Side-chain swaps in a nanobody against a BlaI/MecI/CopY family regulator

The target is a BlaI/MecI/CopY family transcriptional regulator from Gammaproteobacteria.

Target sequence: MSQGRRKGVLAGLTQREQQVLDILYQHGESTSTEVQQLLGNDLSNATVRTILRTLEAKGYVGHSGESSRYLYFPTKDRKLLAKKMFDKLVNTFFSGSTIDAVTTFIDQDSDRIEQAEMERLVSLIEQSKQRSKE

Starting nanobody, numbered sequentially along the chain: QVQLVESGGGLVQAGGSLRLSCAASRSILRIYAMGWYRQAPGKQRELVADISERGRTYYADSVKGRFTIARDNAKNTAYLQMNSLKPEDTAVYYCNAKAAGDGAIDLWGQGTQVTVSS

A model of the two together, with the target as the first chain:
């Protein structure tokens, strides 16, 4: 990735906020105690809760459950963000044609795509066709 | 657009059972929690039960031991088994799903009536 790559919608987070958010992406929904443990118990539970509240205020984290035992989760879906970035690329360079974009990248990289990856792609296309029939 | 499809409500005598279900439409969104809220006439909507993607559950004190929530992540479907129903359980039950998108997304079902006769 080049210099100047944005962390997408993660821009403006402190290092500790990024660490906490990464834990939620990697571990899944978590209590503040679990986040604290996964950070190696370097921070108090109160400090972890403050970071989680800050991430909520910034729109990166949400919770479920009641206030005595919140389960925290990330609110920005990385797959949806990747799709938005892909859509922007398609609009900018391929005049909105997703098929042209996909075809161009497959054609340019065909020699470097492993057979297993190609078979996986075919399988995903077949699954998508099957779902549209149901 | 993700939609929640609810079923399973109705009329039942006290002591009876009902099973609610709630399915999220096919979506690329990751759904971190699903659950039910209920609202009786003249009362505020209250959380009844929810379940996380990893299967961790919460129950309101008023339903503990009588209600069981479960989730099938592959189908994006949650189920609420309601046993030993009481007249005070009478309410409209609303399915809720908490999803990640470009920010938090709260999805709500249309609600299903549960009526428990004495």

Nothing here is measured, and all structures and effects on binding are model predictions.

The first mutant is I28→S + E53→R, with the starting nanobody as the reference. In the binder, I28 of CDR1 makes no lasting target contact, and E53 of CDR2 lies near the like-charged target E29. With these swaps introduced, predicted affinity falls sharply. No reliable complex emerges. Arginine might seem a good partner for E29, but it could crowd a CDR2 that already holds two arginines, although neither swap can be blamed individually.

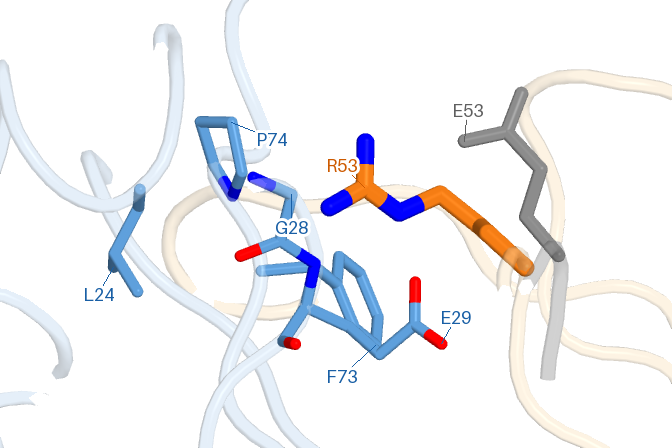
E53→R overlaid on the reference pose near target E29, F73 and P74, with the old side chain gray, the new one orange and target residues blue. These views use one predicted model apiece and draw its polar contacts as dashes; the text follows the consensus of the predictions, so the two can differ.

G101→A alters a CDR3 residue that forms backbone-to-backbone hydrogen bonds with target T75 and D77. The variant is predicted to bind about as well as the reference. Both bonds persist, suggesting that the main chain does the work here and can accommodate a methyl group.

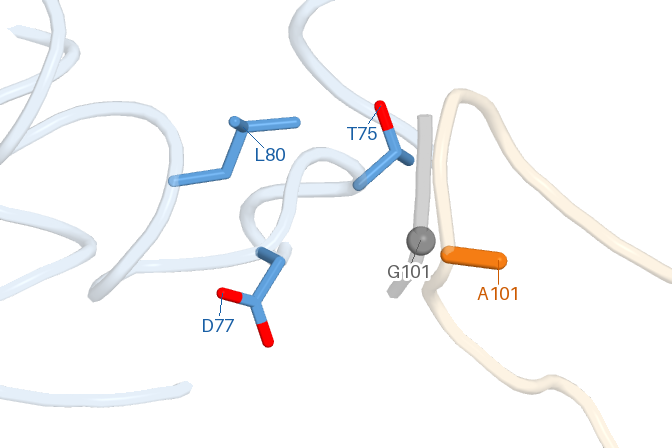
G101→A beside target T75, D77 and L80.

Consider R30→N in CDR1, where the arginine only grazes target Y25 and G28. The swap tends to leave modelled binding alone. Asparagine brushes target D77 instead, and such marginal contacts probably contribute little either way.

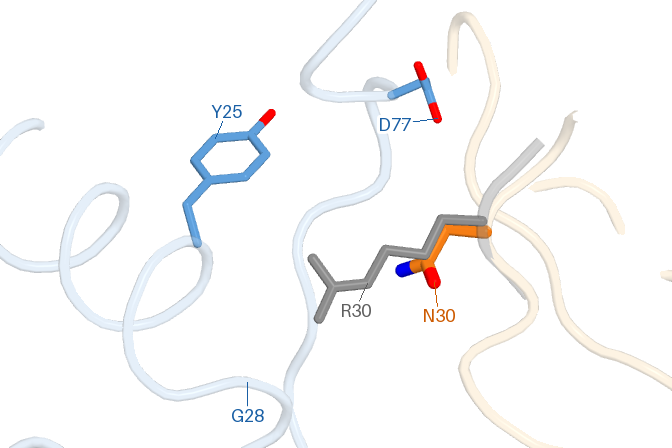
R30→N with target Y25, G28 and D77.

D50→H replaces a CDR2 aspartate that hydrogen-bonds to the backbone of target G65. Engineered into the reference, it roughly preserves predicted binding. The histidine rests against target S64 and G65, so added packing may compensate for the lost bond.

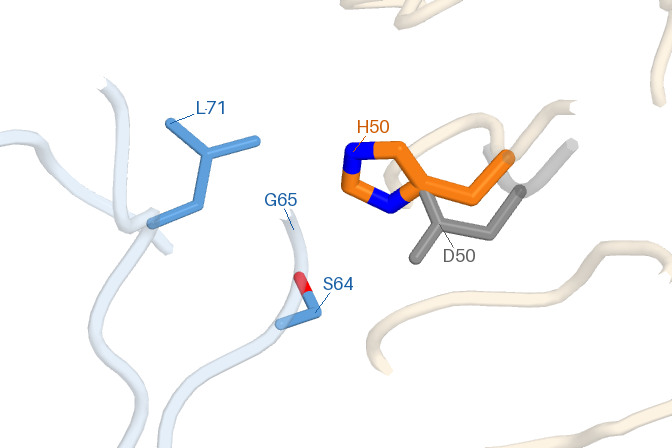
D50→H near target S64, G65 and L71.

Y32→E + R56→T changes two loops. Binder Y32 in CDR1 lies against target F73 and P74. Binder R56 in CDR2 forms a salt bridge with target E34, bonds to the E29 backbone and leans on L71, close to the like-charged R69. Edited this way, the binder is expected to bind less strongly, and its placement becomes uncertain. Glutamate is a poor match for a nonpolar patch and threonine cannot form the salt bridge, so either could be responsible.

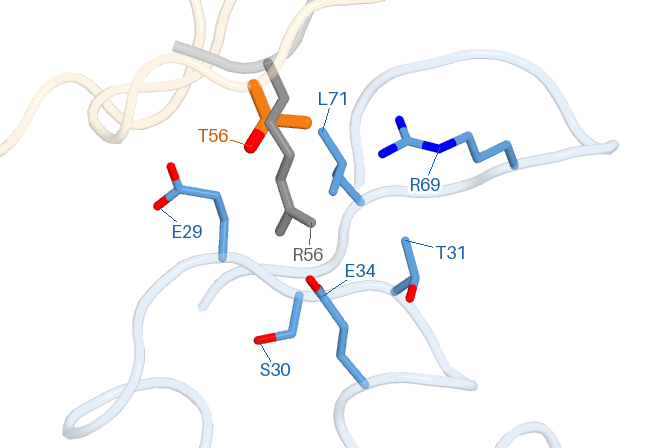
R56→T among target E29, E34, R69 and L71.

I28→L revisits the CDR1 position that has no persistent contact. With this swap introduced, computed affinity holds steady. Leucine also fails to engage the target, as is plausible for a conservative change outside the interface.

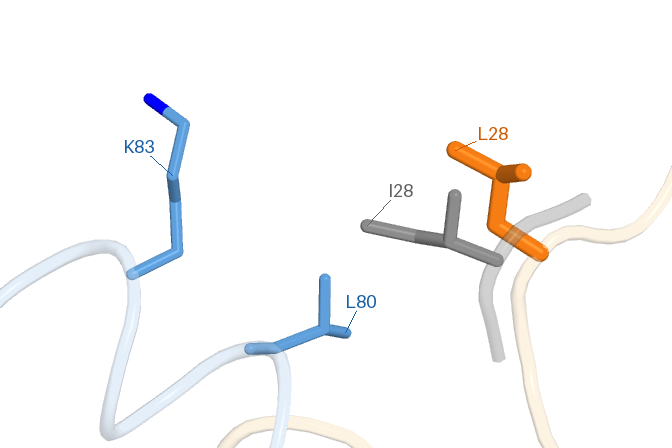
I28→L with target L80 and K83.

In S52→A + K98→S, the CDR2 serine being replaced hydrogen-bonds to and sits against target E29, while the CDR3 lysine lies along target S64 and F73. This variant is predicted to bind worse, and the model finds no dependable arrangement for it. Losing a hydroxyl and a long packing side chain could each matter, and their effects cannot be separated.

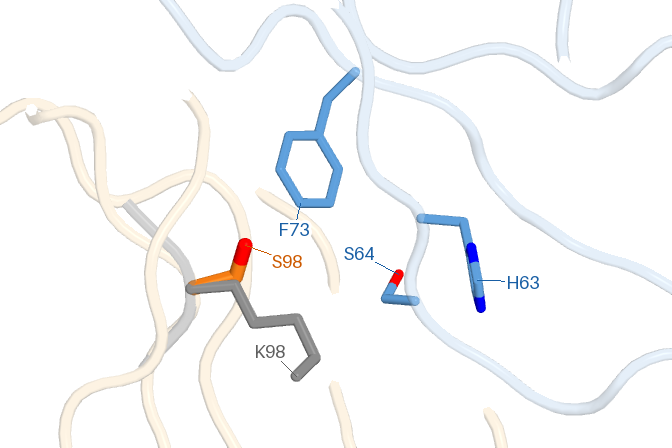
K98→S overlaid on the reference pose beside target H63, S64 and F73.

Next is L29→D in CDR1, where the leucine makes only glancing contact with target D77. It tends to leave predicted binding unchanged. The new aspartate brings a negative charge near D77, apparently at little cost, perhaps because this edge is open to solvent. The reference is still the starting nanobody.

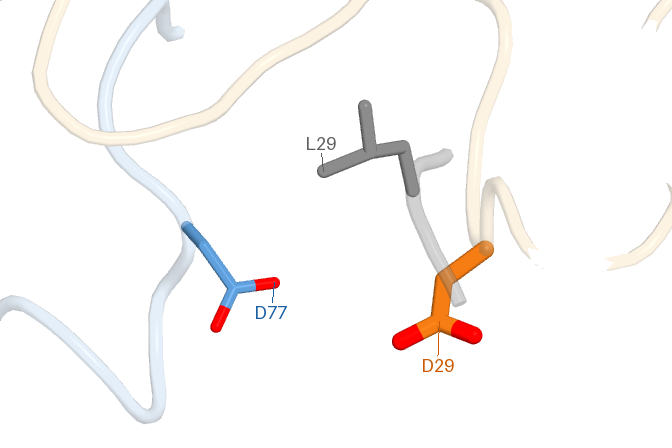
L29→D near target D77, with the old binder overlaid on the new pose.

R54→Q concerns a CDR2 arginine that rests on target E29, hydrogen-bonds to its backbone and makes another bond to it through its own main chain. Engineered into the reference, the swap tightens modelled binding. Glutamine retains these contacts and adds a hydrogen bond to the backbone of target H27, while the backbone of binder E53 now bonds to E29. The arginine formed no salt bridge, so a shorter, neutral amide that reaches two backbone sites plausibly fits better. This mutant becomes the reference.

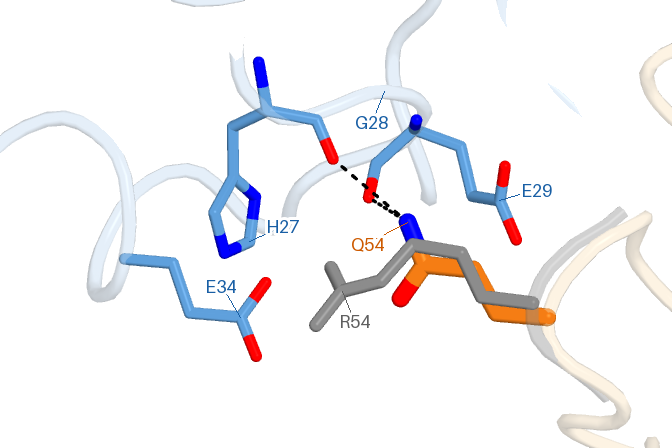
R54→Q with target H27, G28, E29 and E34.

S52→N changes only the CDR2 serine that bonds to target E29. With this change, the binder is expected to bind far less strongly, and no well-defined complex is obtained. Asparagine can also donate hydrogen bonds, so the likely difficulty is its greater size or different geometry in a close-fitting spot.

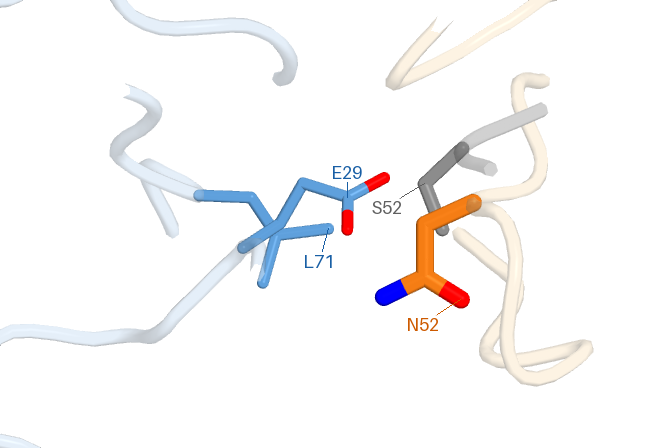
S52→N beside target E29 and L71.

D102→L replaces a CDR3 aspartate that forms salt bridges with target K76 and K84. With leucine introduced, predicted affinity rises. It nestles against L80, L81 and K84 on a target helix, and its backbone bonds to K76. Covering this nonpolar surface seems to outweigh the salt bridges, which are often weak when exposed, and the loss of backbone bonds from binder E53 to target E29 and from binder G103 to target T75. The reference now carries R54→Q + D102→L.

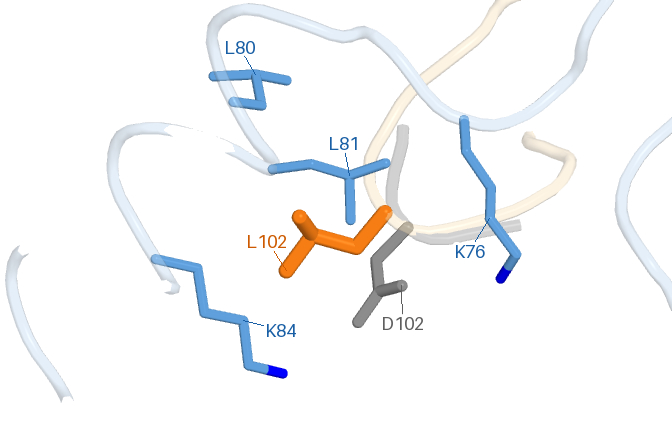
D102→L among target K76, L80, L81 and K84.

D50→G + A100→V alters the CDR2 aspartate bonded to target G65 and a CDR3 alanine resting on target T75. The variant is computed to bind much worse. Glycine makes no stable contact, while valine touches target F73, T75 and K76. Binder G101 loses its backbone bond to T75, and binder Y58 shifts from target E66 to G65. The branched valine may displace CDR3, but emptying position 50 could contribute too.

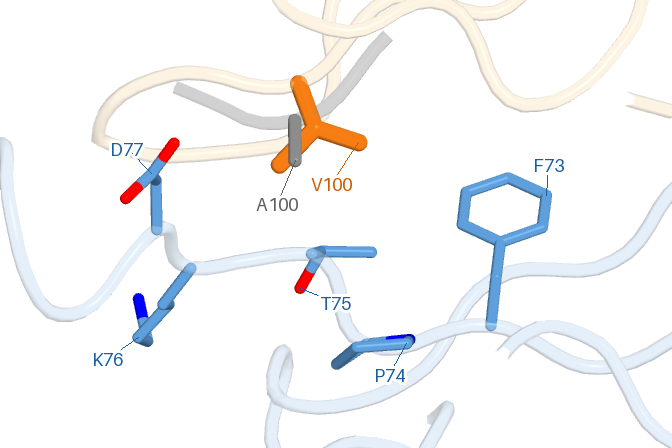
A100→V with target F73, P74, T75, K76 and D77.

A100→W, on its own, replaces the same alanine against target T75. It greatly worsens predicted binding and leaves the binder without a credible position. Together with the valine-containing mutant, this suggests little spare room where CDR3 runs along the target backbone.

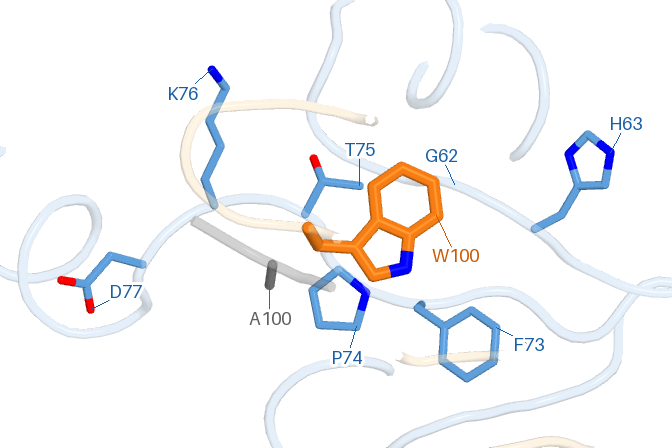
A100→W near target H63, F73, T75 and D77.

Y58→W enlarges a CDR2 aromatic residue that lies against target E66. Engineered into the reference, it approximately preserves modelled binding. Tryptophan makes the same contact, so either ring appears adequate, and the swap is not carried forward at this point.

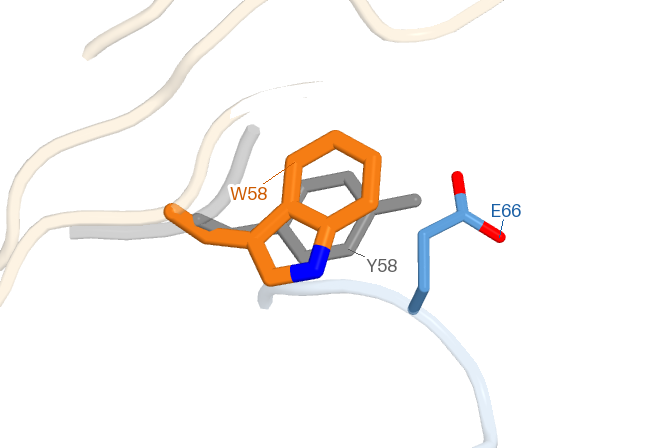
Y58→W against target E66.

R56→N + L102→D replaces the binder arginine that engages target E29, E34 and L71, and reverts the binder leucine that covers target L80, L81 and K84. So edited, the binder is expected to bind much less strongly, with no trustworthy docking. The reversion presumably surrenders the earlier gain. However, previous references docked with D102, which points to the loss of R56 as a further cause.

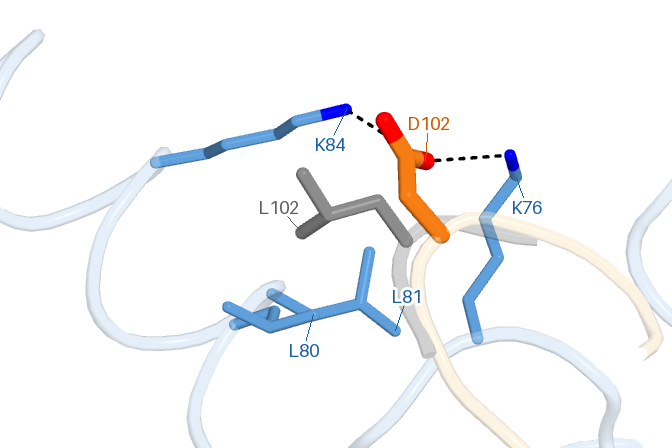
L102→D among target K76, L80, L81 and K84.

S52→K + Y58→L changes two CDR2 residues, the serine bonded to target E29 and the tyrosine lying on target E66. With both introduced, predicted affinity drops steeply and the binding mode is unresolved. Lysine complements E29 in charge but may be too large, consistent with the asparagine result. Losing the aromatic ring may add to the cost.

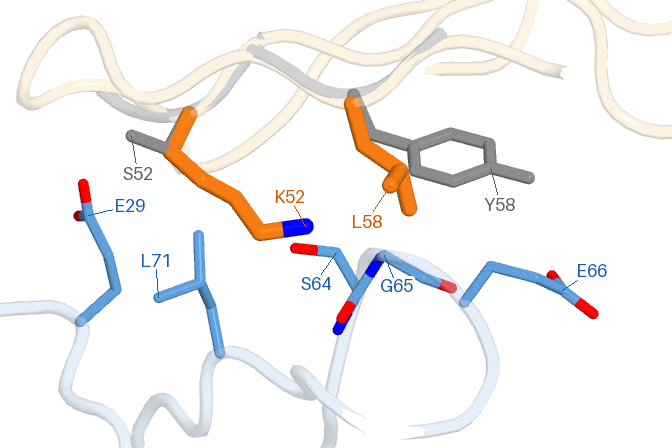
S52→K + Y58→L overlaid on the reference pose with target E29, S64, G65, E66 and L71.

Y58→W + A104→L combines the swap at the tyrosine facing target E66 with one at a CDR3 alanine touching target T75. The variant is predicted to bind better. Tryptophan stays on E66, leucine spans target F73 and T75, and binder G103 regains its backbone bond to T75. Since Y58→W alone changes little, the leucine's extra nonpolar contact is the likelier source of the gain. Both swaps are kept.

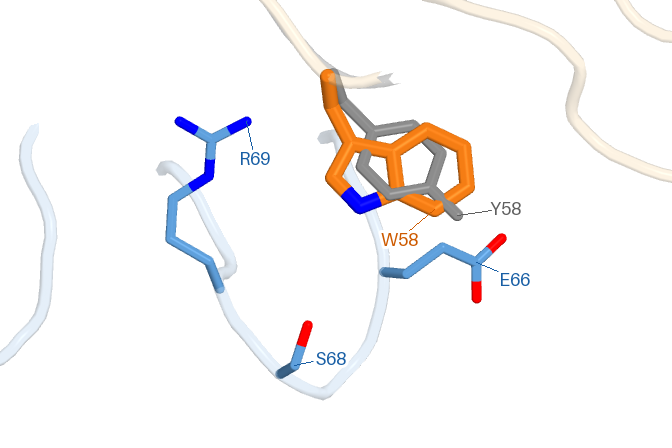
Y58→W with target E66, S68 and R69.

The best design overall carries R54→Q + Y58→W + D102→L + A104→L. It is predicted to bind far better than the starting nanobody, through a well-defined modelled interface.

Final sequence: QVQLVESGGGLVQAGGSLRLSCAASRSILRIYAMGWYRQAPGKQRELVADISEQGRTWYADSVKGRFTIARDNAKNTAYLQMNSLKPEDTAVYYCNAKAAGLGLIDLWGQGTQVTVSS

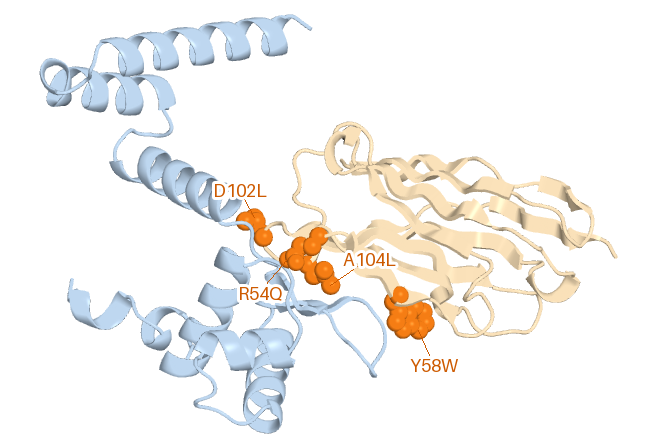
The final complex, with the target pale blue, the binder pale orange and side chains that differ from the start shown as orange spheres.

Against this target, the predictions favor a polar CDR2 fitted around the H27–E29 loop. That means a small serine at binder position 52, glutamine at 54 to reach the target backbone, and probably arginine at 56 to pair with target E34. Position 58 accepts tyrosine or tryptophan against target E66, and position 50 accepts aspartate or histidine beside target G65.

In CDR3, the predictions favor backbone hydrogen bonds from positions 101 and 103 to the target's T75–D77 loop, with a small alanine at 100. Leucine suits position 102 against target L80 and L81, and apparently 104 against target F73, a ring also contacted by binder Y32 and K98, which are replaced only in paired swaps. The peripheral CDR1 positions 28 to 30 offer little in the single swaps tried. The predictions argue against bulk at 52 or 100, against removing R56, and against choosing a side chain merely because its charge opposes that of a nearby target residue.